# A helical minibinder against an LHH domain-containing protein

Target, an LHH domain-containing protein from Pseudomonadota (possibly a single domain of it): MSGIDGFQKHHIIPQQLKNHALLKEAGMNIHSIKNVIYLPRSADAHPTRTIHRGSHPKYTNSIEKKMDNLLKIGQNNNWTQTEYKDALRELIRSERANLRSGKTILNKNSIRTKGC

Starting binder, 87 residues: NMTKEDLREALEEVKERVKKGVKTKEEAQEVMAMVENIADLGLDLEAALDTLRFVIKKLKKNHPKKFAEEIEYMEEYEEELKERIAQ

In silico complex, binder last:
Amino acid sequence: MSGIDGFQKHHIIPQQLKNHALLKEAGMNIHSIKNVIYLPRSADAHPTRTIHRGSHPKYTNSIEKKMDNLLKIGQNNNWTQTEYKDALRELIRSERANLRSGKTILNKNSIRTKGC
Amino acid sequence: NMTKEDLREALEEVKERVKKGVKTKEEAQEVMAMVENIADLGLDLEAALDTLRFVIKKLKKNHPKKFAEEIEYMEEYEEELKERIAQ
């Protein structure tokens, strides 16, 4: 079984961040269904979702900063693994919503254009 | 542009994949993603919900422990769809 035509599998926490300490503290598998969304490669494939075309280093840096912040909060509050997991899941849920709605732009090549 | 006919074909493809057997977590993720993508179109949330319920039922019947995380995610999404339909 292959992927979905016209869509790119996207890790909401990008694989570039697989070694981030927050994932270790949360005990989260980066390949979890909760961390995966399929995004269209072009506006023709889906009318509202964020387009995934090419690399997204600014997105990755934004996610990393959010994860750094959650790790710091968890350390300062002596979070359990469950508390880290819940915080990470909420970050992922929030980012998923933004990707489903198109609020997040992954890179300049992924901006939806209205036709002319 | 996706038509209602394209929607019907896409939902039928989901059901056929599940009937043939979902063997891996990646396959379950793909099936779920197909349902989500269809539901996001908003053209027929009832059909998407019915298809999702079919998927959940088959996964629970065949491999409930293997797909426990996927089933949990699907059940959470089922509640989201019910809320959207109720609006």
């Amino acid at each position: 079984m292959s992927g979905i035509d016209g869509f790119q599998k996207h890790h909401i926490i990008p694989q570039q961040l697989k070694n981030h300490a927050l994932l270790k503290e949360a005990g989260m598998n980066i390949h979890s269904i909760k961390n995966v969304i399929y995004l269209p490669r072009s506006a023709d494939a889906h009318p509202t979702r964020t387009i995934h075309r090419g690399s997204h280093p600014k997105y990755t840096n934004s996610i990393e900063k959010k994860m750094d912040n959650l790790l710091k909060i968890g350390q300062n509050n002596n979070w359990t693994q469950t508390e880290y997991k819940d915080a990470l899941r909420e970050l992922i849920r929030s980012e998923r919503a933004n990707l489903r709605s198109g609020k997040t732009i992954l890179n300049k090549n992924s901006i939806r254009t209205k036709g002319c | 542009n996706m038509t209602k006919e394209d929607l019907r074909e896409a939902l039928e493809e989901v059901k056929e994949r599940v009937k043939k057997g979902v063997k891996t977590k990646e396959e379950a993720q793909e099936v779920m993603a197909m349902v989500e993508n269809i539901a996001d179109l908003g053209l027929d949330l009832e059909a998407a919900l019915d298809t999702l319920r079919f998927v959940i039922k088959k996964l629970k019947k065949n491999h409930p422990k293997k797909f426990a995380e996927e089933i949990e995610y699907m059940e959470e999404y089922e509640e989201e769809l019910k809320e959207r339909i109720a609006q």

The site combines target loops (around G3, I33 and H46 to R49), strand residues including F7, K9 and Y38, and helical arginines including R96 and R100. The binder meets it with helix 2, which contributes residues from E26 to L41, and helix 4, which contributes residues from E69 to R84.

However plausible they look, the structures and binding effects here are all computed, not measured. In each round a script makes one or two swaps in the reference, the best design so far.

## Binder acids facing target R100

Round 1. The E80->Y mutant is predicted to bind about as well as the reference. Binder E80, on helix 4, forms a salt bridge with target R100, whereas tyrosine finds no lasting partner. Binder E36 picks up a bridge to the same arginine, which may offset the loss. E80 stays.

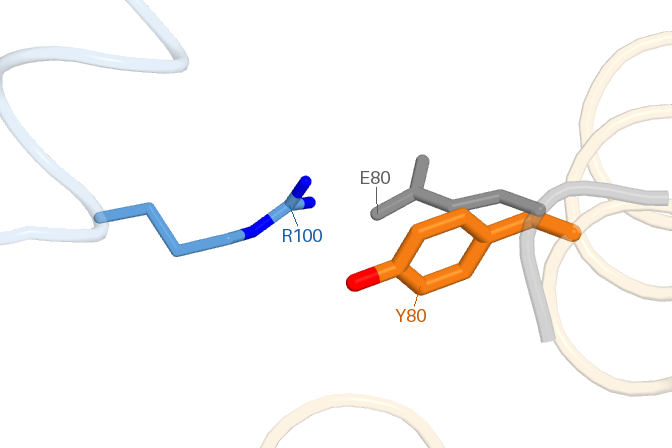
E80->Y beside target R100, with the old side chain in gray, the new one in orange and the target in blue. Each close-up shows one of several predicted models, with close polar atoms joined by dashes; some don't hold up in repeat predictions, and the text doesn't count them.

Round 2. When D40->K is modeled, the complex is strongly destabilized. Binder D40, on helix 2, pairs with target R49 and R100, so lysine would put a positive charge beside these arginines. Repulsion is a likely cause, though the mutant cannot be placed reliably enough to read its contacts. D40 stays.

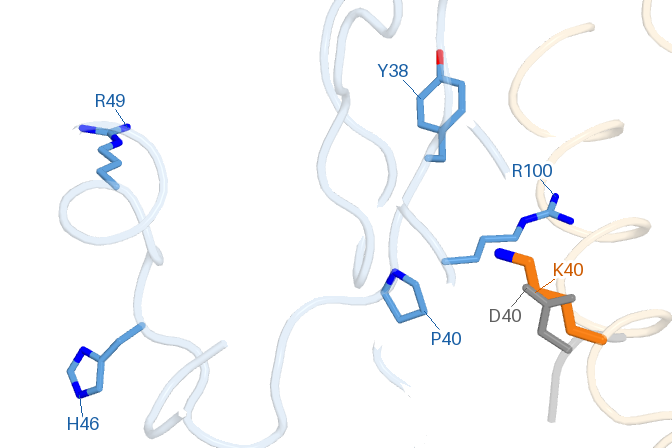
D40->K with target Y38, P40, H46, R49 and R100.

## Around target I33

Round 3. The swap modeled here is Y73->F, and it appears to enhance binding. On helix 4, binder Y73 lies against target I33, K34 and R96 and hydrogen-bonds to R96. Phenylalanine keeps the packing without that bond, while binder E36 gains salt bridges to target R49 and R100. The ring seems to matter more than the hydroxyl, and the benefit may be indirect. F73 is carried forward.

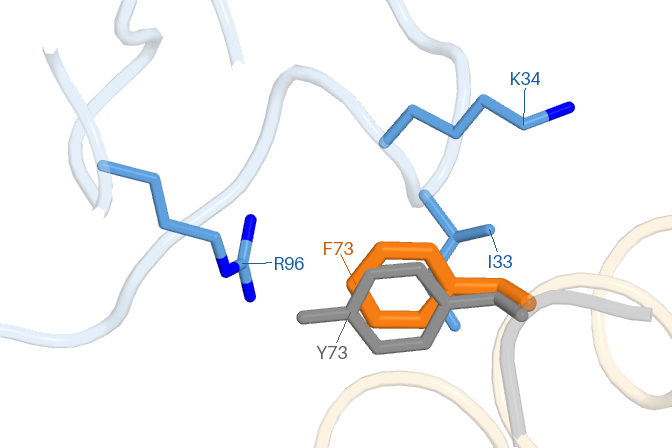
Y73->F with target I33, K34 and R96.

Round 4. The M32->Y mutant is expected to bind far more avidly than the reference. Methionine and tyrosine both rest on target I33 from helix 2, and binder N37 adds packing against target R49. A broad, rigid ring may cover the isoleucine better than a flexible chain does, though the contacts alone do not explain so large a gain. Y32 joins the reference.

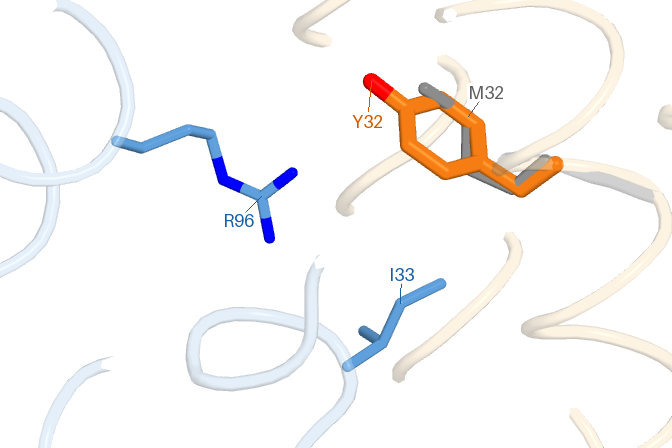
M32->Y with target I33 and R96.

## Helix 2 against target Y38 and the N-terminal segment

Round 5. When A33->W and E70->T are modeled together, the complex is severely destabilized. In the reference, binder A33 on helix 2 sits against target Y38, and binder E70 on helix 4 touches target I33. The mutant has no trustworthy bound arrangement. Tryptophan may be too bulky for the space alanine occupies, but the two effects cannot be separated. Neither swap is kept.

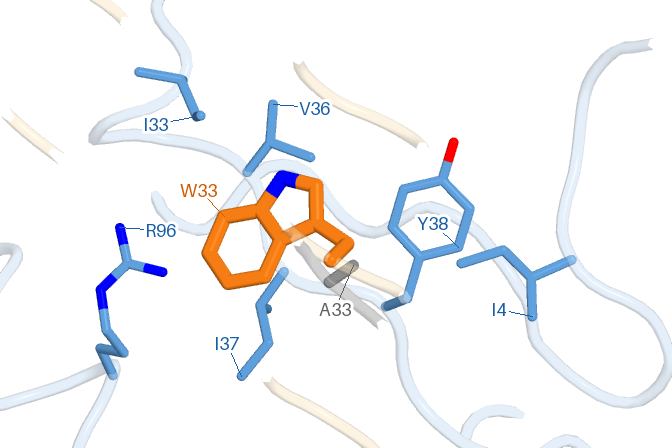
A33->W with target I4, I33, V36, I37, Y38 and R96.

Round 6. This round models E30->D, which appears to impair binding greatly. Binder E30, on helix 2, hydrogen-bonds to the backbone of target G3 and lies against G3, I4 and Y38. Aspartate still touches G3 and forms a hydrogen bond to Y38, but loses the backbone bond and the other packing. With the charge unchanged, its shorter reach is the likely problem. E30 stays.

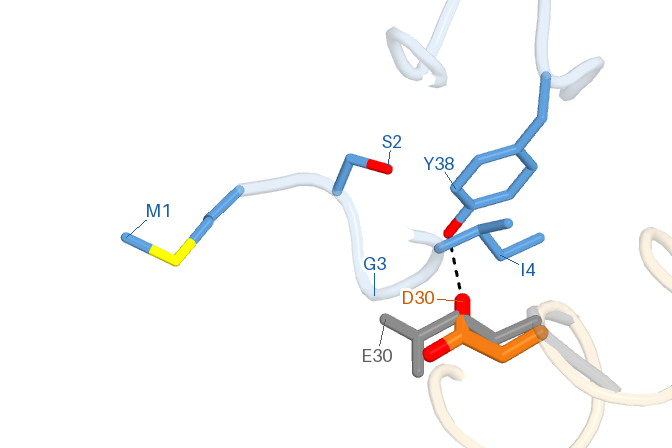
E30->D with target M1, S2, G3, I4 and Y38.

Round 7. The double mutant A10->K, N37->I is predicted to bind more tightly than the reference. Binder position 10, on helix 1, has no persistent target contact before or after. On helix 2, isoleucine gives up asparagine's hydrogen bond to target R49, keeps the packing on F7 and R49 and the backbone hydrogen bond to H46, and also reaches target I4. A better hydrophobic fit is plausible, although neither swap is tested alone. Both are carried forward.

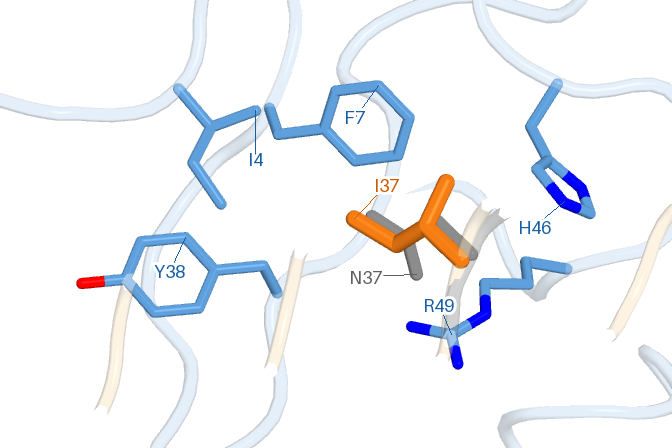
N37->I with target I4, F7, Y38, H46 and R49.

Round 8. With E30->R modeled, the stability of the complex is about the same. In the current reference, binder E30 hydrogen-bonds to target S2 and touches G3 and Y38. Arginine bonds to the backbone of target M1 and lies along S2, G3 and Y38, while binder I37 loses touch with target I4. Tolerance of a charge reversal suggests that reach matters more than sign here. The reference stands.

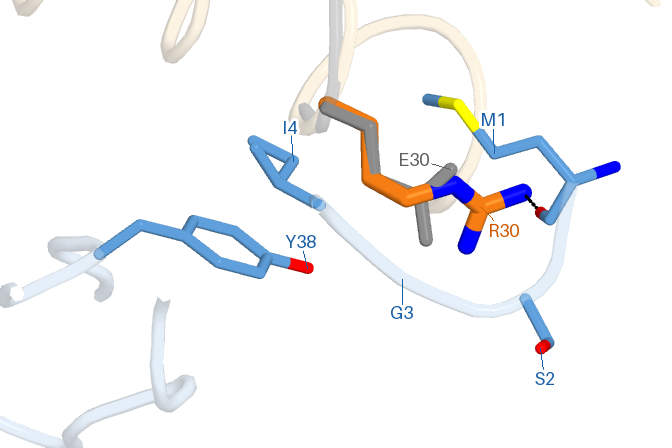
E30->R with target M1, S2, G3, I4 and Y38.

## Helix 4 and the target's basic side chains

Round 9. Here the modeled swap is F73->H, and it appears to leave binding unaffected. Histidine keeps the ring's packing on target I33 and K34, loses R96 and adds a hydrogen bond to K34. Nearby acids trade partners: binder E76 replaces E69 at target K34, and binder E72 replaces E76 at target R89. These exchanges may roughly cancel. F73 stays.

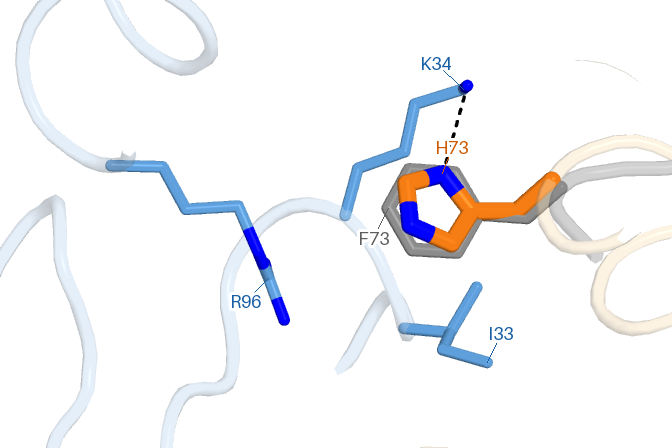
F73->H with target I33, K34 and R96.

Round 10. The E80->Y mutant, now made from the current reference, is expected to bind much as that reference does. This time tyrosine leans on target R100 and hydrogen-bonds to it, apparently an even trade for the glutamate's salt bridge. The swap is not kept.

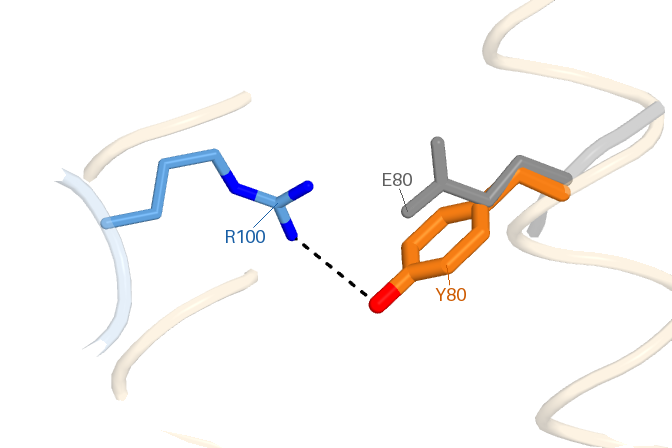
E80->Y with target R100.

## Helix 2 at the target's H31 loop and arginines

Round 11. When Q29->F and D40->E are modeled together, the complex is greatly destabilized. Binder Q29 hydrogen-bonds to the backbone of target H31 and touches I33. Phenylalanine cannot make that bond and spreads over target I33, V36 and Y38. Binder E40 retains the bridges to target R49 and R100. Elsewhere, binder Y32 comes off target I33, and binder E36 loses its packing on target R49 and its bridge to R96. The new ring may displace Y32, but this pair alone cannot show which swap costs more. Both are dropped.

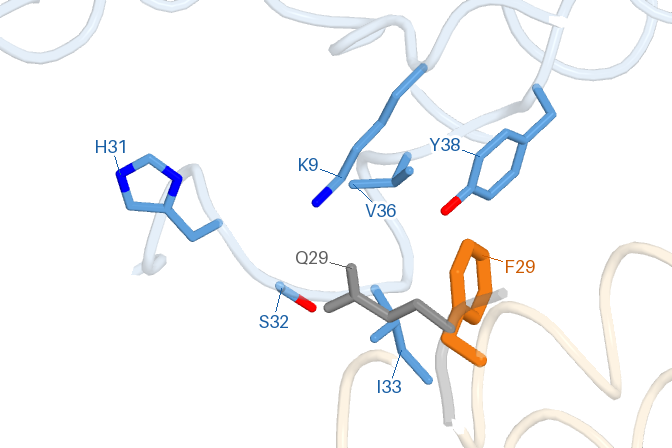
Q29->F with target K9, H31, S32, I33, V36 and Y38.

Round 12. Modeled on its own, D40->E appears to impair binding. Glutamate keeps the bridges to target R49 and R100 and adds a hydrogen bond to H46. However, binder I37 loses its contact with target I4 and its backbone bond to H46, and binder E36 no longer rests on target R49. The extra methylene seems to preserve the charge pairing at its neighbors' expense. The loss is smaller than in round 11, suggesting that Q29->F added harm there. D40 stays.

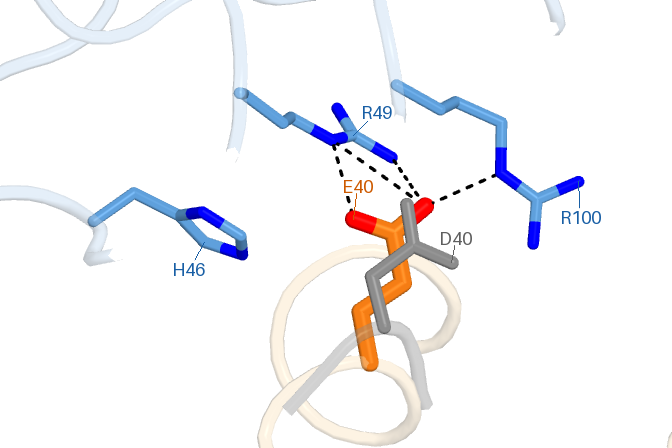
D40->E with target H46, R49 and R100.

Round 13. The mutant carrying Q29->L and F73->Y is predicted to bind about as avidly as the reference. Leucine exchanges the backbone bond to target H31 for packing on V36 and Y38, still touching I33. Tyrosine restores the hydrogen bond to target R96. Given round 3, leucine might be offsetting a cost of tyrosine, or the hydroxyl may matter less in this background. Neither is kept.

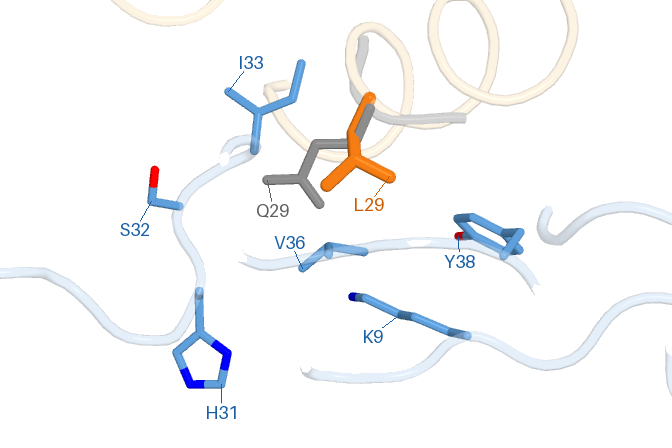
Q29->L with target K9, H31, S32, I33, V36 and Y38.

Round 14. When Q29->M is modeled, the complex is about as stable as before. Methionine also gives up the bond to target H31, and lies against I33 and V36. Added nonpolar contact apparently makes up for the polar one. Q29 stays.

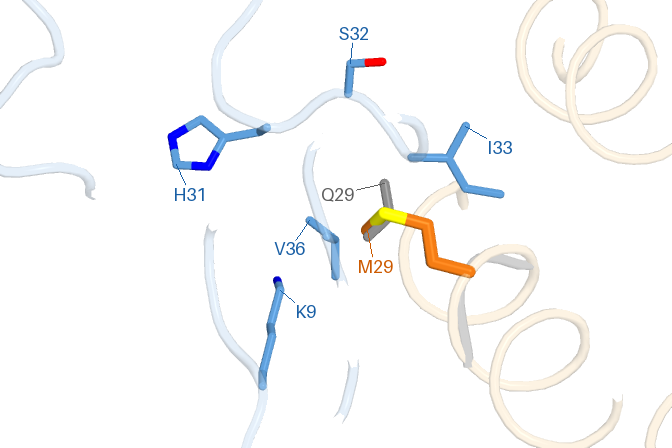
Q29->M with target K9, H31, S32, I33 and V36.

## The target's loops and Y38

Round 15. The modeled change is E30->H, which appears to make little difference to binding. Histidine keeps the hydrogen bond to target S2, adds one to Y38, and packs against both while leaving G3. This again suggests that the position needs no negative charge. The reference is unchanged.

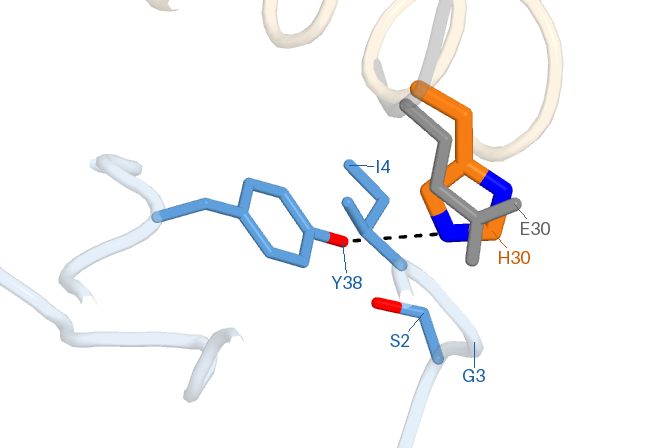
E30->H with target S2, G3, I4 and Y38.

Round 16. The L41->D, E69->N mutant is expected to bind less avidly than the reference. Binder L41, on helix 2, covers target H46 and P47, whereas aspartate only grazes P47. Binder E69, on helix 4, hydrogen-bonds to target S32 and pairs with K34, whereas asparagine just brushes I33. Binder D40 also gains contact with target H46 and loses its packing on R100. Lost packing, lost polar contacts or both could be responsible. Both swaps are dropped.

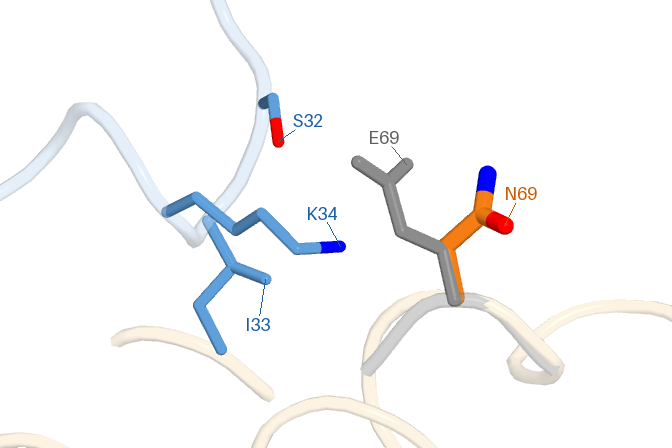
E69->N with target S32, I33 and K34.

Round 17. Modeling L41->R with D50->E leaves the complex about equally stable. Arginine loses leucine's contact with target H46 but still lies on P47 and hydrogen-bonds to the backbone of target A45. Its aliphatic stem may stand in for leucine in a way that aspartate cannot. Binder position 50, on helix 3, has no lasting target contact with either acid. Neither swap is kept.

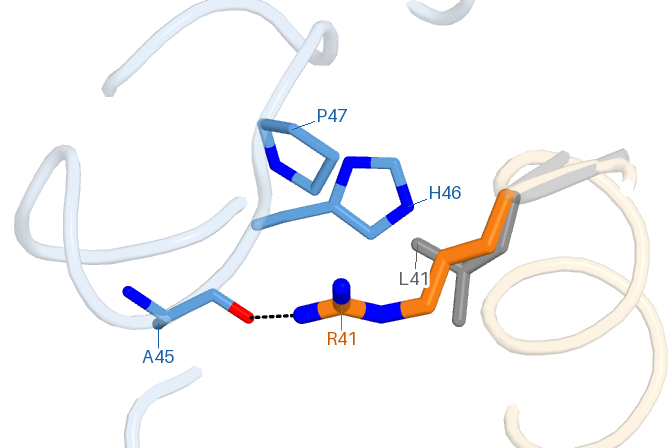
L41->R with target A45, H46 and P47.

Round 18. This time A33->S is modeled, and binding appears essentially unaffected. Serine sits against target Y38 as alanine does, consistent with a spot that suits small side chains. A33 stays.

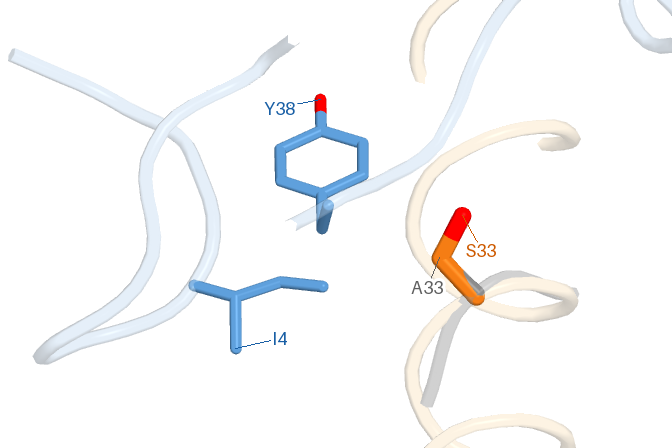
A33->S with target I4 and Y38.

Round 19. The E30->K mutant is predicted to bind on a par with the reference. Lysine keeps the packing on target G3 and Y38, and its hydrogen bond goes to the backbone of S2. Like arginine and histidine, it extends farther than aspartate, which may be why it is tolerated. E30 stays.

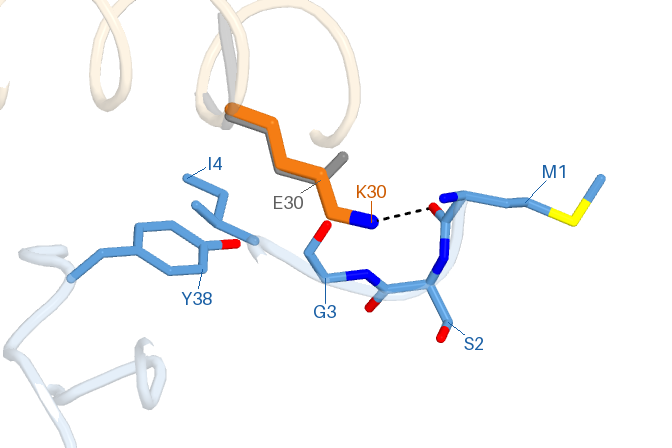
E30->K with target M1, S2, G3, I4 and Y38.

## The whole interface

The best design overall is the reference set in round 7. It carries A10->K, M32->Y, N37->I and Y73->F, is predicted to bind far better than the start, and has a confidently modeled interface.

Its sequence: NMTKEDLREKLEEVKERVKKGVKTKEEAQEVYAMVEIIADLGLDLEAALDTLRFVIKKLKKNHPKKFAEEIEFMEEYEEELKERIAQ

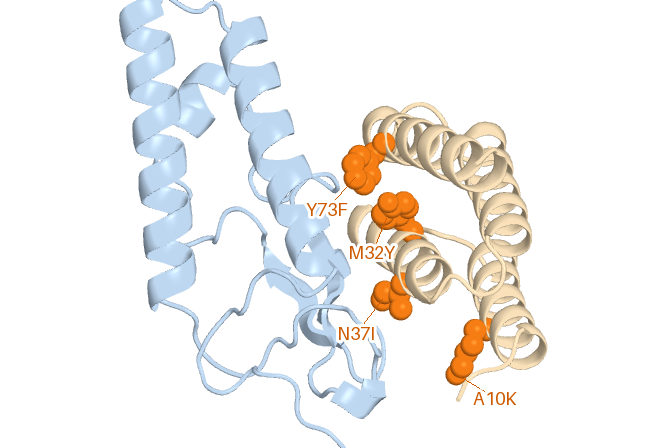
The final complex, with the target in pale blue, the binder in pale orange and side chains that differ from the start as orange spheres.

For this target, the predictions favor close packing from helices 2 and 4, supported by well-placed acids. Around target I33 they favor aromatic rings: tyrosine at binder position 32, the largest gain from a single swap, and phenylalanine at 73, where histidine does about as well. Isoleucine at binder 37 appears to suit target I4 and F7, though it was introduced only alongside K10. Facing target R49 and R100, binder position 40 does best as aspartate, with binder E36 sharing those arginines.

Other binder positions allow more choice. Position 30 accepts glutamate, arginine, histidine or lysine, position 29 glutamine, methionine or probably leucine, position 33 alanine or serine, and position 80 glutamate or tyrosine. Position 41 appears to take leucine or arginine, either of which can lie against target P47.

The predictions disfavor reversing the charge or lengthening the side chain at binder 40, and shortening 30 to aspartate, so even an exchange between two acids can be costly. On the less certain evidence of paired swaps, they also argue against large rings at binder 29 and 33, and against giving up the packing at 41 together with the acid at 69.